# Side-chain chemistry of a minibinder against a DUF4325 protein

The site on this DUF4325 domain-containing protein from Nitrosocosmicus mixes hydrophobic side chains with acidic groups and exposed backbone. A binder has to cover the nonpolar surface without stranding the polar groups beside it. The starting design is an 87-residue minibinder with two helices joined by a proline-rich loop.

Target sequence: MIGMSVVYVEYMKDVFSSTLTMGPDTREELDKTLINVPYTEIILDFSGIKSMSFEFAKEYCSIKNKSNKTVNEVNLPLELMPIMDKASECNSL

Starting binder: MSLLEKYKELQKESQEITKILRDTQHFLEEKNPPPPPPPHPPGHSPPEIEAALKRYRELVRILMKINRRLRSIYKKLKKLKKKKKKQ

The two are predicted to dock like this:
């Protein structure tokens, strides 16, 4: 991506739903959002997310780690903070 | 104000910034997909595009600062919850 300095900002609720679980299209949608967008920096807003399964969080972190892009999570509800922290630790090995 | 109330107030501010960033992103992209239409010449952006990019980058910095503070408040709340559980 040359000459573009705009950060890609997206709502996780718009990409998936208010409930983040593993489904048949989840990996494909995560690839589109975290790897295949034409930006080098991504901000994912977790506003309106009511729950996130540990399995989703692990896959999210796994694909994020494969991406060469800078990915930041914002507006993560308090309830999801521990789940995301745990998934991040597990995927880092 | 309690830590939980402070968290909610900062998160509300953070959510408003994301909304502005999304609106600005749509303005800058004008059409999907890249590359942008004729006002995107080699080496030049119109002044209004340059001003929007500058504001966008500043808002991103502010958003990330607020979200670091939200994580800090979470850690404090986590410590308080742990302390109360042990009592």
């Amino acid at each position: 991506m040359i000459g573009m300095s705009v950060v890609y900002v997206e709502y996780m609720k718009d990409v998936f739903s208010s409930t983040l679980t593993m489904g048949p299209d989840t990996r494909e949608e995560l690839d589109k959002t975290l790897i295949n967008v034409p930006y080098t920096e991504i901000i994912l807003d977790f506003s309106g997310i009511k729950s996130m399964s540990f399995e989703f969080a692990k896959e999210y972190c796994s694909i994020k780690n494969k991406s060469n892009k800078t990915v930041n999570e914002v507006n993560l509800p308090l309830e999801l903070m521990p789940i995301m922290d745990k998934a991040s630790e597990c995927n880092s090995l | 104000m309690s830590l939980l109330e402070k968290y909610k107030e900062l998160q509300k501010e953070s959510q408003e910034i994301t909304k502005i960033l999304r609106d600005t992103q749509h303005f800058l992209e004008e059409k999907n997909p890249p590359p942008p239409p004729p006002p995107h010449p080699p080496g030049h952006s119109p002044p209004e595009i340059e001003a929007a990019l500058k504001r966008y980058r500043e808002l991103v910095r502010i958003l990330m600062k607020i979200n670091r503070r939200l994580r800090s408040i979470y850690k404090k709340l986590k410590k308080l919850k742990k302390k109360k559980k042990k009592q």

All structures and binding effects here are computed, not measured. Mutations are always in the binder, and each trial is built on and compared with the running best, initially the starting design.

## Trial 1

Predicted affinity after Q11->S + N67->T + Y74->K: greatly reduced. Positions 11 and 67, on opposite helices, lose their hydrogen bonds to the target's backbone at N75 and L76. K74 forms a salt bridge with target D85 but gives up the tyrosine's packing on L78 and P82, which may be a poor exchange.

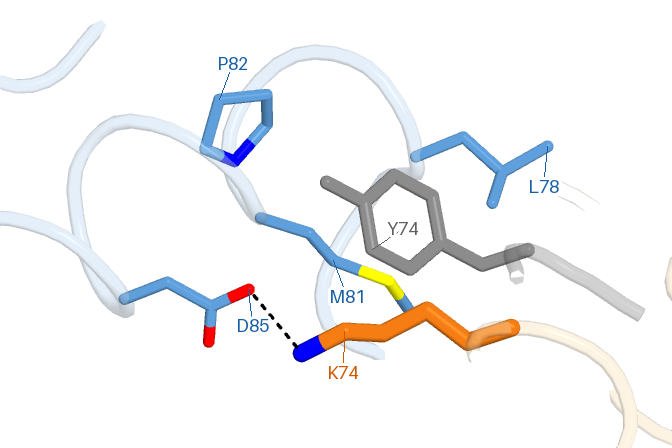
Y74->K near target L78, M81, P82 and D85, with the old side chain gray, the new one orange and target residues blue. Throughout, dashed lines are the polar contacts of just the one model drawn; the text goes by what most predictions agree on, which may be fewer bonds.

## Trial 2

Q15->V + Y74->R + L77->P is predicted to leave the binder holding the target far less tightly. Originally, Q15 bonds to target S47, while Y74 and L77 cover L78. The variant cannot be placed reliably, so its contacts are unknown; proline may disrupt the second helix.

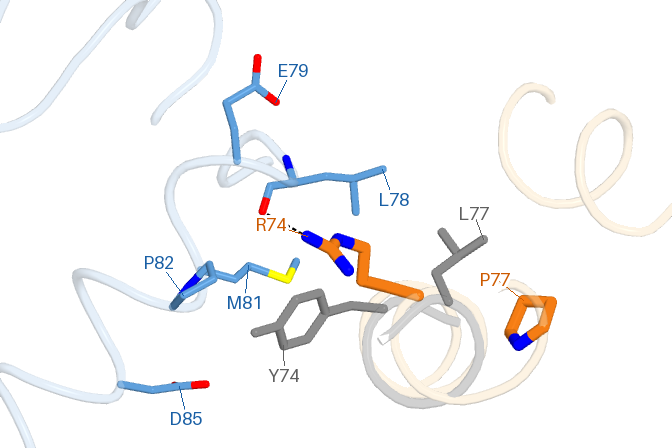
Y74->R + L77->P near target L78, M81, P82 and D85.

## Trial 3

In the model, the H40->V + Y56->G + R71->E variant looks like a worse binder than the running best. Loop position 40 has no lasting contact, and position 71 only grazes the target. Glycine, a poor helix former, is the likelier cause: it removes Y56's packing on target V6 and V7 and its bond to the V7 backbone.

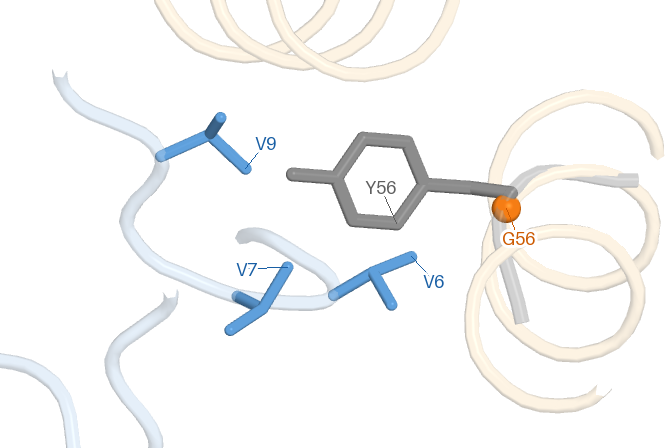
Y56->G near target V6, V7 and V9.

## Trial 4

T18->I + R22->A + Q25->E: a worse predicted binder. All three lie on the first helix. Isoleucine retains packing but cannot replace threonine's hydrogen bonds to target D45 and N75. A22 loses the E10 salt bridge, and both A22 and E25 let go of the V9 backbone. E25's new bond to target Y11 apparently does not compensate.

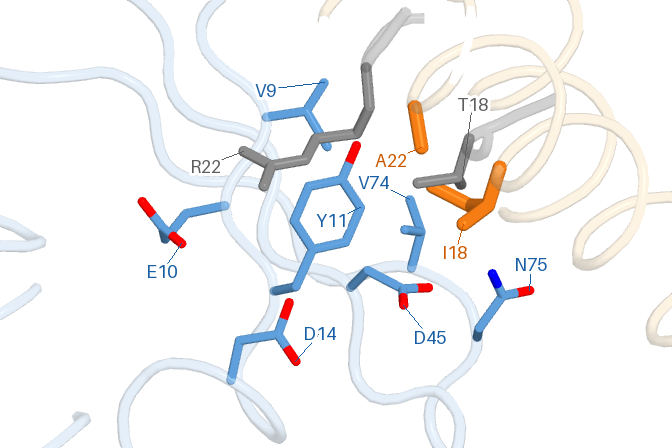
T18->I + R22->A near target V9, E10, Y11, D45 and N75.

## Trial 5

For S14->K + Y56->F + V60->A, the computed verdict is a large loss. No dependable complex emerges. The mutations remove the hydroxyls of S14 and Y56, residues bonded to target N75 and V7, and shrink V60, which covers V7 and I43. Their separate costs are unknown.

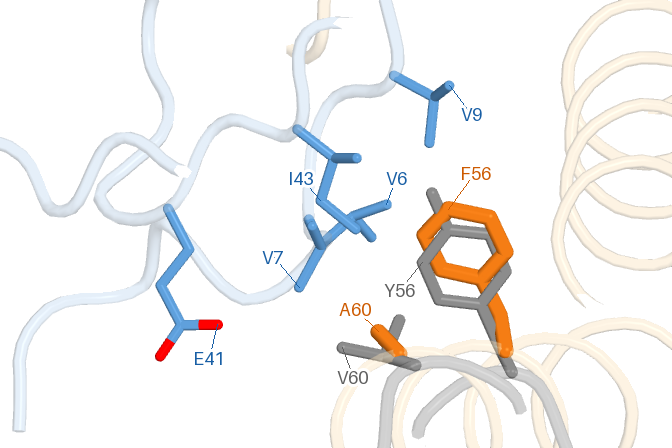
Y56->F + V60->A near target V6, V7 and I43.

## Trial 6

The model suggests that Q11->S + Q25->M + L77->I leaves affinity about where it was. M25 trades a backbone hydrogen bond for broader packing on target V6, Y8 and V9, and I77 still meets L78. S11 again loses its backbone bonds, suggesting that it does not alone explain trial 1.

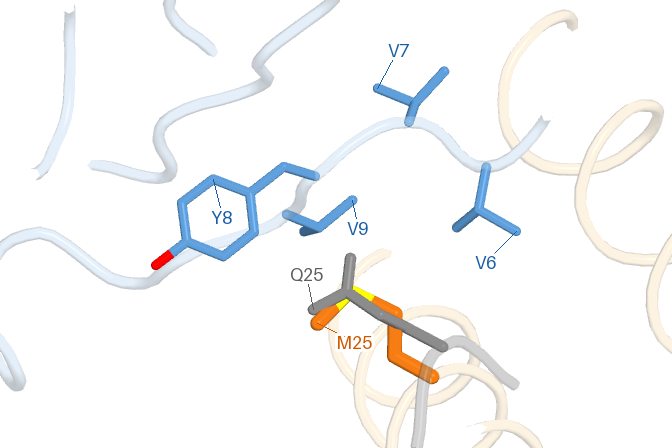
Q25->M near target V6, Y8 and V9.

## Trial 7

Predicted affinity after L4->Q + Q11->E + Q15->H: reduced. Q4 loses a marginal contact with target L78, while H15 preserves the bond to S47. E11 loses glutamine's bonds to the N75 and L76 backbone. Since serine can be tolerated there, an unpaired charge may matter more than the missing bonds.

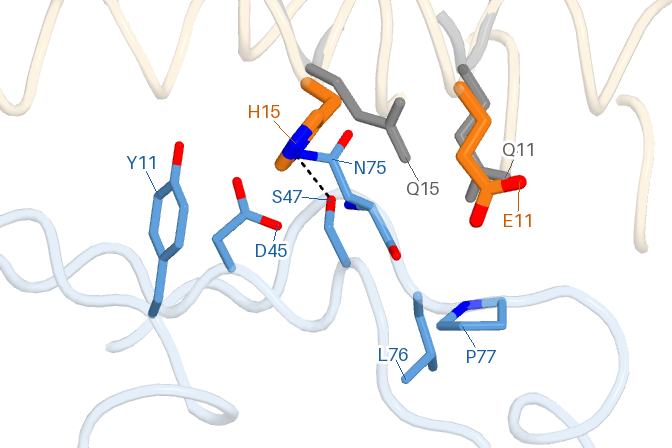
Q11->E + Q15->H near target Y11, S47, N75 and L76.

## Trial 8

K19->R + R22->T + R57->A is expected to leave binding about as tight as before. Positions 19 and 57 are peripheral. T22 keeps packing on target Y11 but loses the E10 salt bridge and V9 backbone bond, so these appear dispensable.

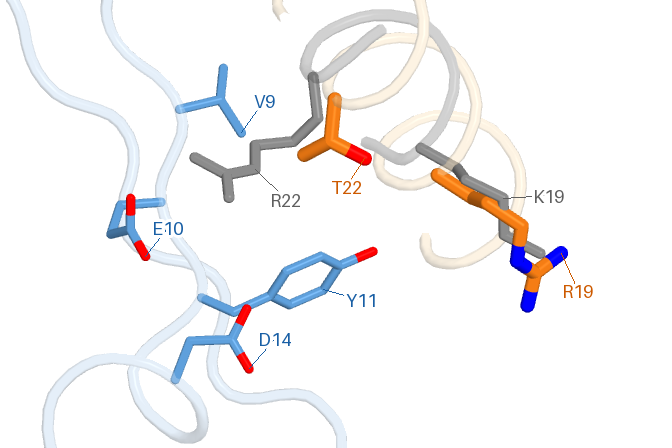
K19->R + R22->T near target V9, E10 and Y11.

## Trial 9

The modelled Y7->F + E29->Q + Y56->Q variant looks like a better binder and becomes the running best. F7 keeps its ring on target L78 and M81 without the L76 backbone bond. Q29 still bonds to Y39, and Q56 only skims S5 to V7. These reduced contacts do not explain the gain, although removing a negative charge may suit this acidic target.

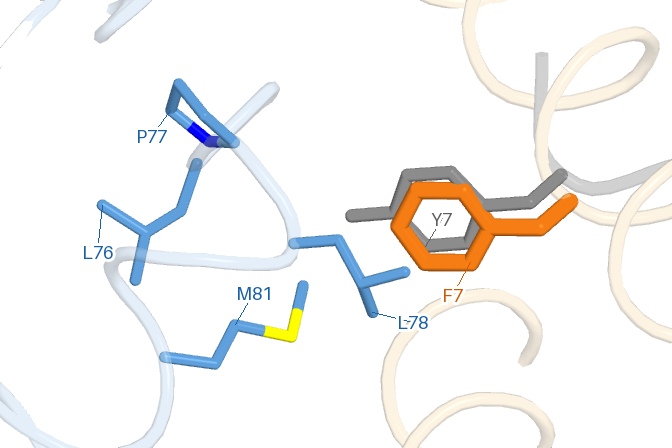
Y7->F near target L76, L78 and M81.

## Trial 10

L21->F + R22->K + M64->E: a worse binder by prediction. F21 extends packing from target V9 to V7 and I43, and K22 retains the E10 salt bridge, though not one to D14. E64 abandons methionine's packing on I43 and N72 and approaches target E41, making charge repulsion a plausible cause.

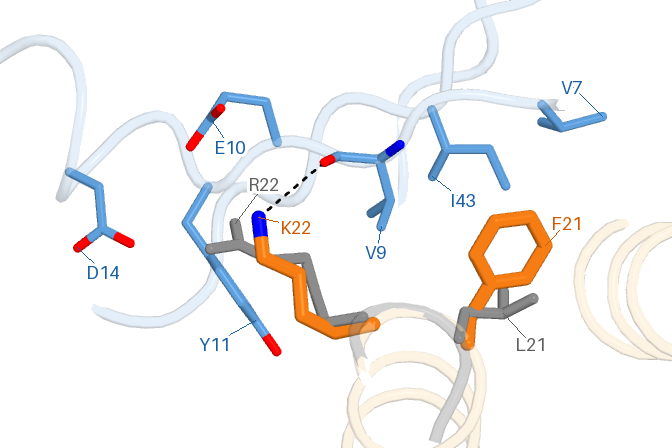
L21->F + R22->K near target V7, V9, E10 and I43.

## Trial 11

For Q11->S + Q15->I + K82->A, the computed verdict is neutral. S11 loses the bond to target L76, and position 82 lies off the interface. I15 packs on S47 and N75 instead of bonding to S47, so nonpolar contact seems adequate here.

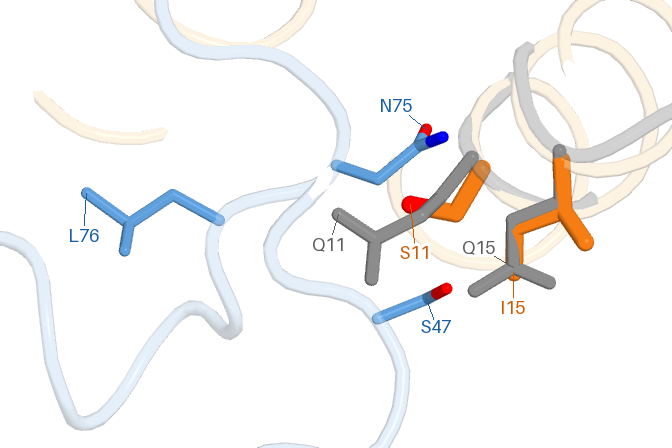
Q11->S + Q15->I near target S47, N75 and L76.

## Trial 12

The model suggests that F7->Y + R22->M + K78->N leaves affinity essentially unchanged. Y7 regains its bond to target L76, and position 78 makes no persistent contact. M22 keeps packing on V9 and Y11 without salt bridges to E10 and D14, again suggesting that positive charge is optional.

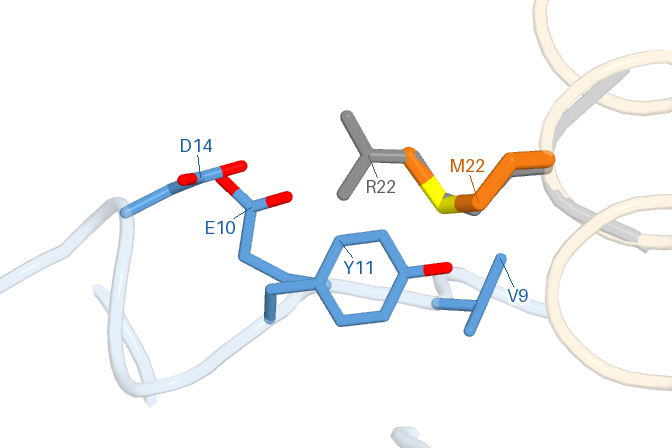
R22->M near target V9, E10, Y11 and D14.

## Trial 13

Predicted affinity after L53->M + L63->I + L77->R: about the same. Along the second helix, M53 reaches target M4, I63 keeps V74 but loses I43, and R77 brushes L78 as leucine did. These modest packing changes appear tolerable.

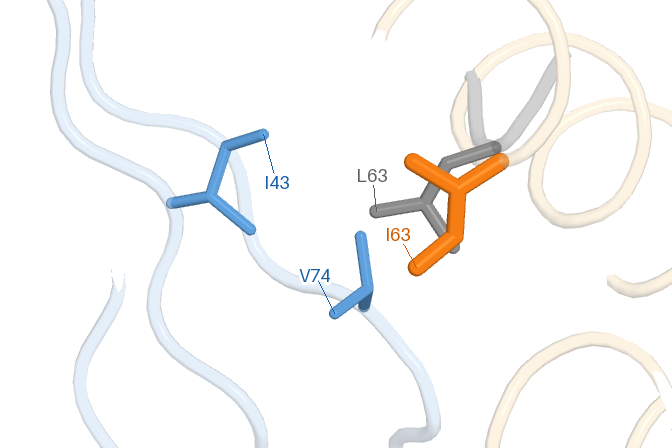
L63->I near target I43 and V74.

## Trial 14

F7->H + R22->M + Y74->T is expected to leave the binder less tightly bound. M22 behaves as in trial 12, which points to the other mutations. H7 loses target M81 and T74 loses P82, thinning the cover on this hydrophobic patch.

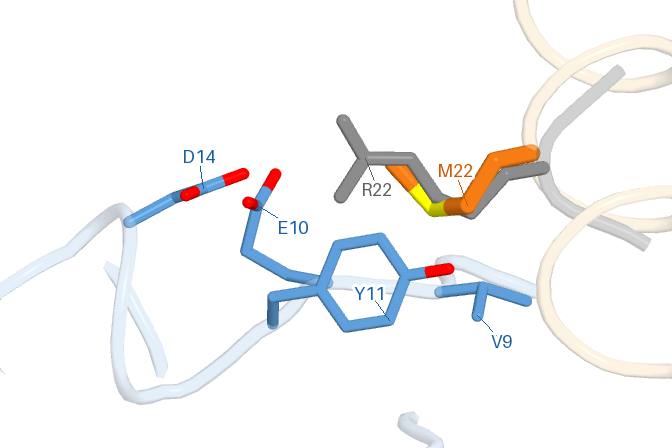
R22->M near target V9, E10, Y11 and D14.

## Trial 15

In the model, the F7->M + Q15->N + R22->D variant looks like a much worse binder. M7 loses target M81, N15 bonds to N75 instead of S47, and D22 puts an acid where arginine paired with E10 and D14. The binder shifts, possibly through repulsion, breaking T18's bond to target D45.

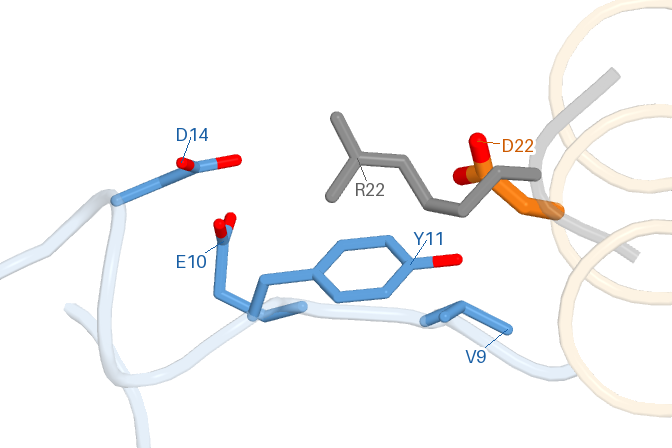
R22->D near target V9, E10, Y11 and D14.

## Trial 16

Q25->M + I66->M + L77->I: a better predicted binder, carried forward as the running best. M25 packs on target Y8 and V9 without glutamine's backbone bond, I77 settles onto L78, and M66 has no stable target contact. Binder L28 and L53 also gain contact with target V6, and K54 with M4. Added packing may explain the gain, but M25 and I77 bring none in the different context of trial 6.

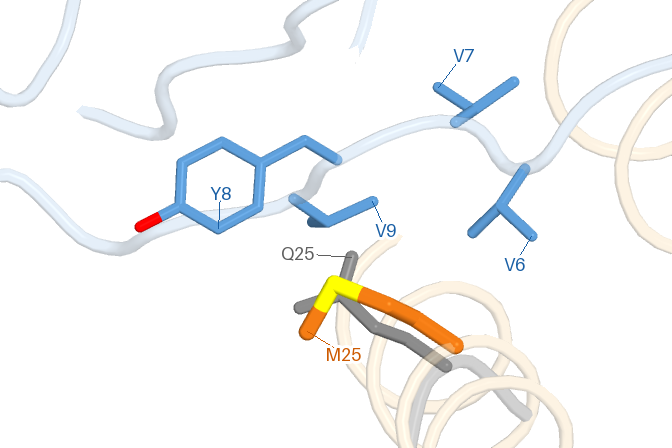
Q25->M near target V6, Y8 and V9.

## Trial 17

For L4->P + F7->M + I77->L, the computed verdict is a loss. Positions 4 and 77 withdraw from target L78, M7 loses M81, and binder Q11 loses its L76 bond. Sparser packing is a likely cause, and proline may also fray the first helix.

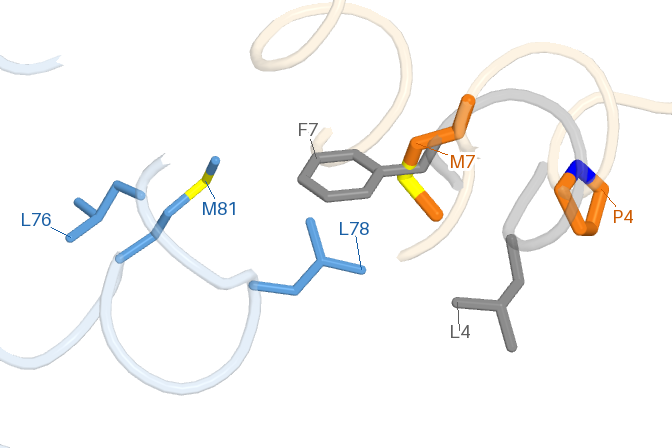
L4->P + F7->M near target L76, L78 and M81.

## Trial 18

The model suggests that Q11->S + P37->A + K86->N leaves affinity roughly as before. Positions 37 and 86 sit away from the interface. S11 loses the target L76 bond and binder Q15 releases S47, consistent with both bonds being optional.

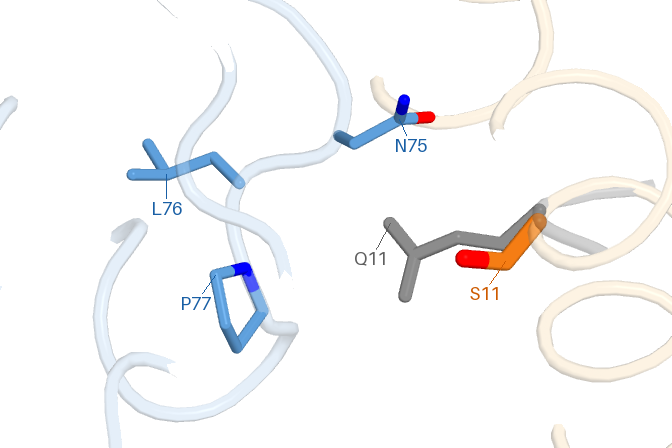
Q11->S near target N75, L76 and P77.

## Trial 19

Predicted affinity after L28->Y + Q56->L + Y74->V: sharply reduced. Y28 still packs on target V6. Leucine cannot make the V7 backbone bond that Q56 forms in the running best, and V74 falls short of target P82. Either loss could contribute, as could lost packing on target M4 and V6 elsewhere.

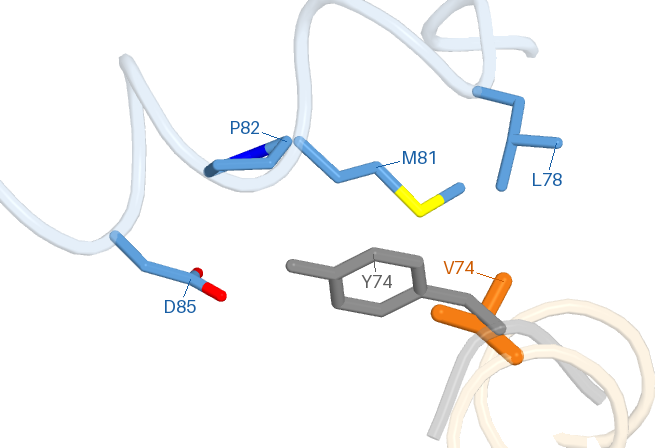
Y74->V near target L78, M81, P82 and D85.

## What the predictions favor

The best design overall comes from trial 16 and carries Y7->F + Q25->M + E29->Q + Y56->Q + I66->M + L77->I. It is predicted to bind better than the start, with a confidently modelled interface.

Final binder: MSLLEKFKELQKESQEITKILRDTMHFLQEKNPPPPPPPHPPGHSPPEIEAALKRQRELVRILMKMNRRLRSIYKKIKKLKKKKKKQ

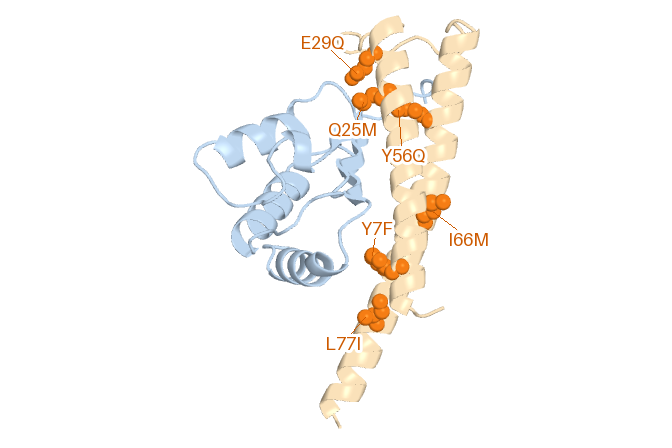
The final complex, with the target pale blue, the binder pale orange and side chains that differ from the start as orange spheres.

Because mutations come in groups, these preferences are inferences. The predictions favor phenylalanine or tyrosine at binder position 7 and tyrosine at 74, covering target L78, M81 and P82, with I77 alongside. Every variant replacing Y74 fares worse. They also favor nonpolar M25, V60, L63 and M64 against the target's strands.

Among polar contacts, the favored designs keep S14, T18 and N67 bonded around target D45 and N75. Position 56 appears to suit glutamine or tyrosine, both able to bond to the target V7 backbone. Positions 11, 15 and 22 are more permissive, accepting serine, isoleucine, and threonine or methionine, respectively.

The predictions disfavor acids at binder positions 11, 22 and 64, the last two facing target carboxylates. They also argue against proline or glycine in the helices, and against giving up aromatic cover of the L78 patch, even in exchange for a salt bridge.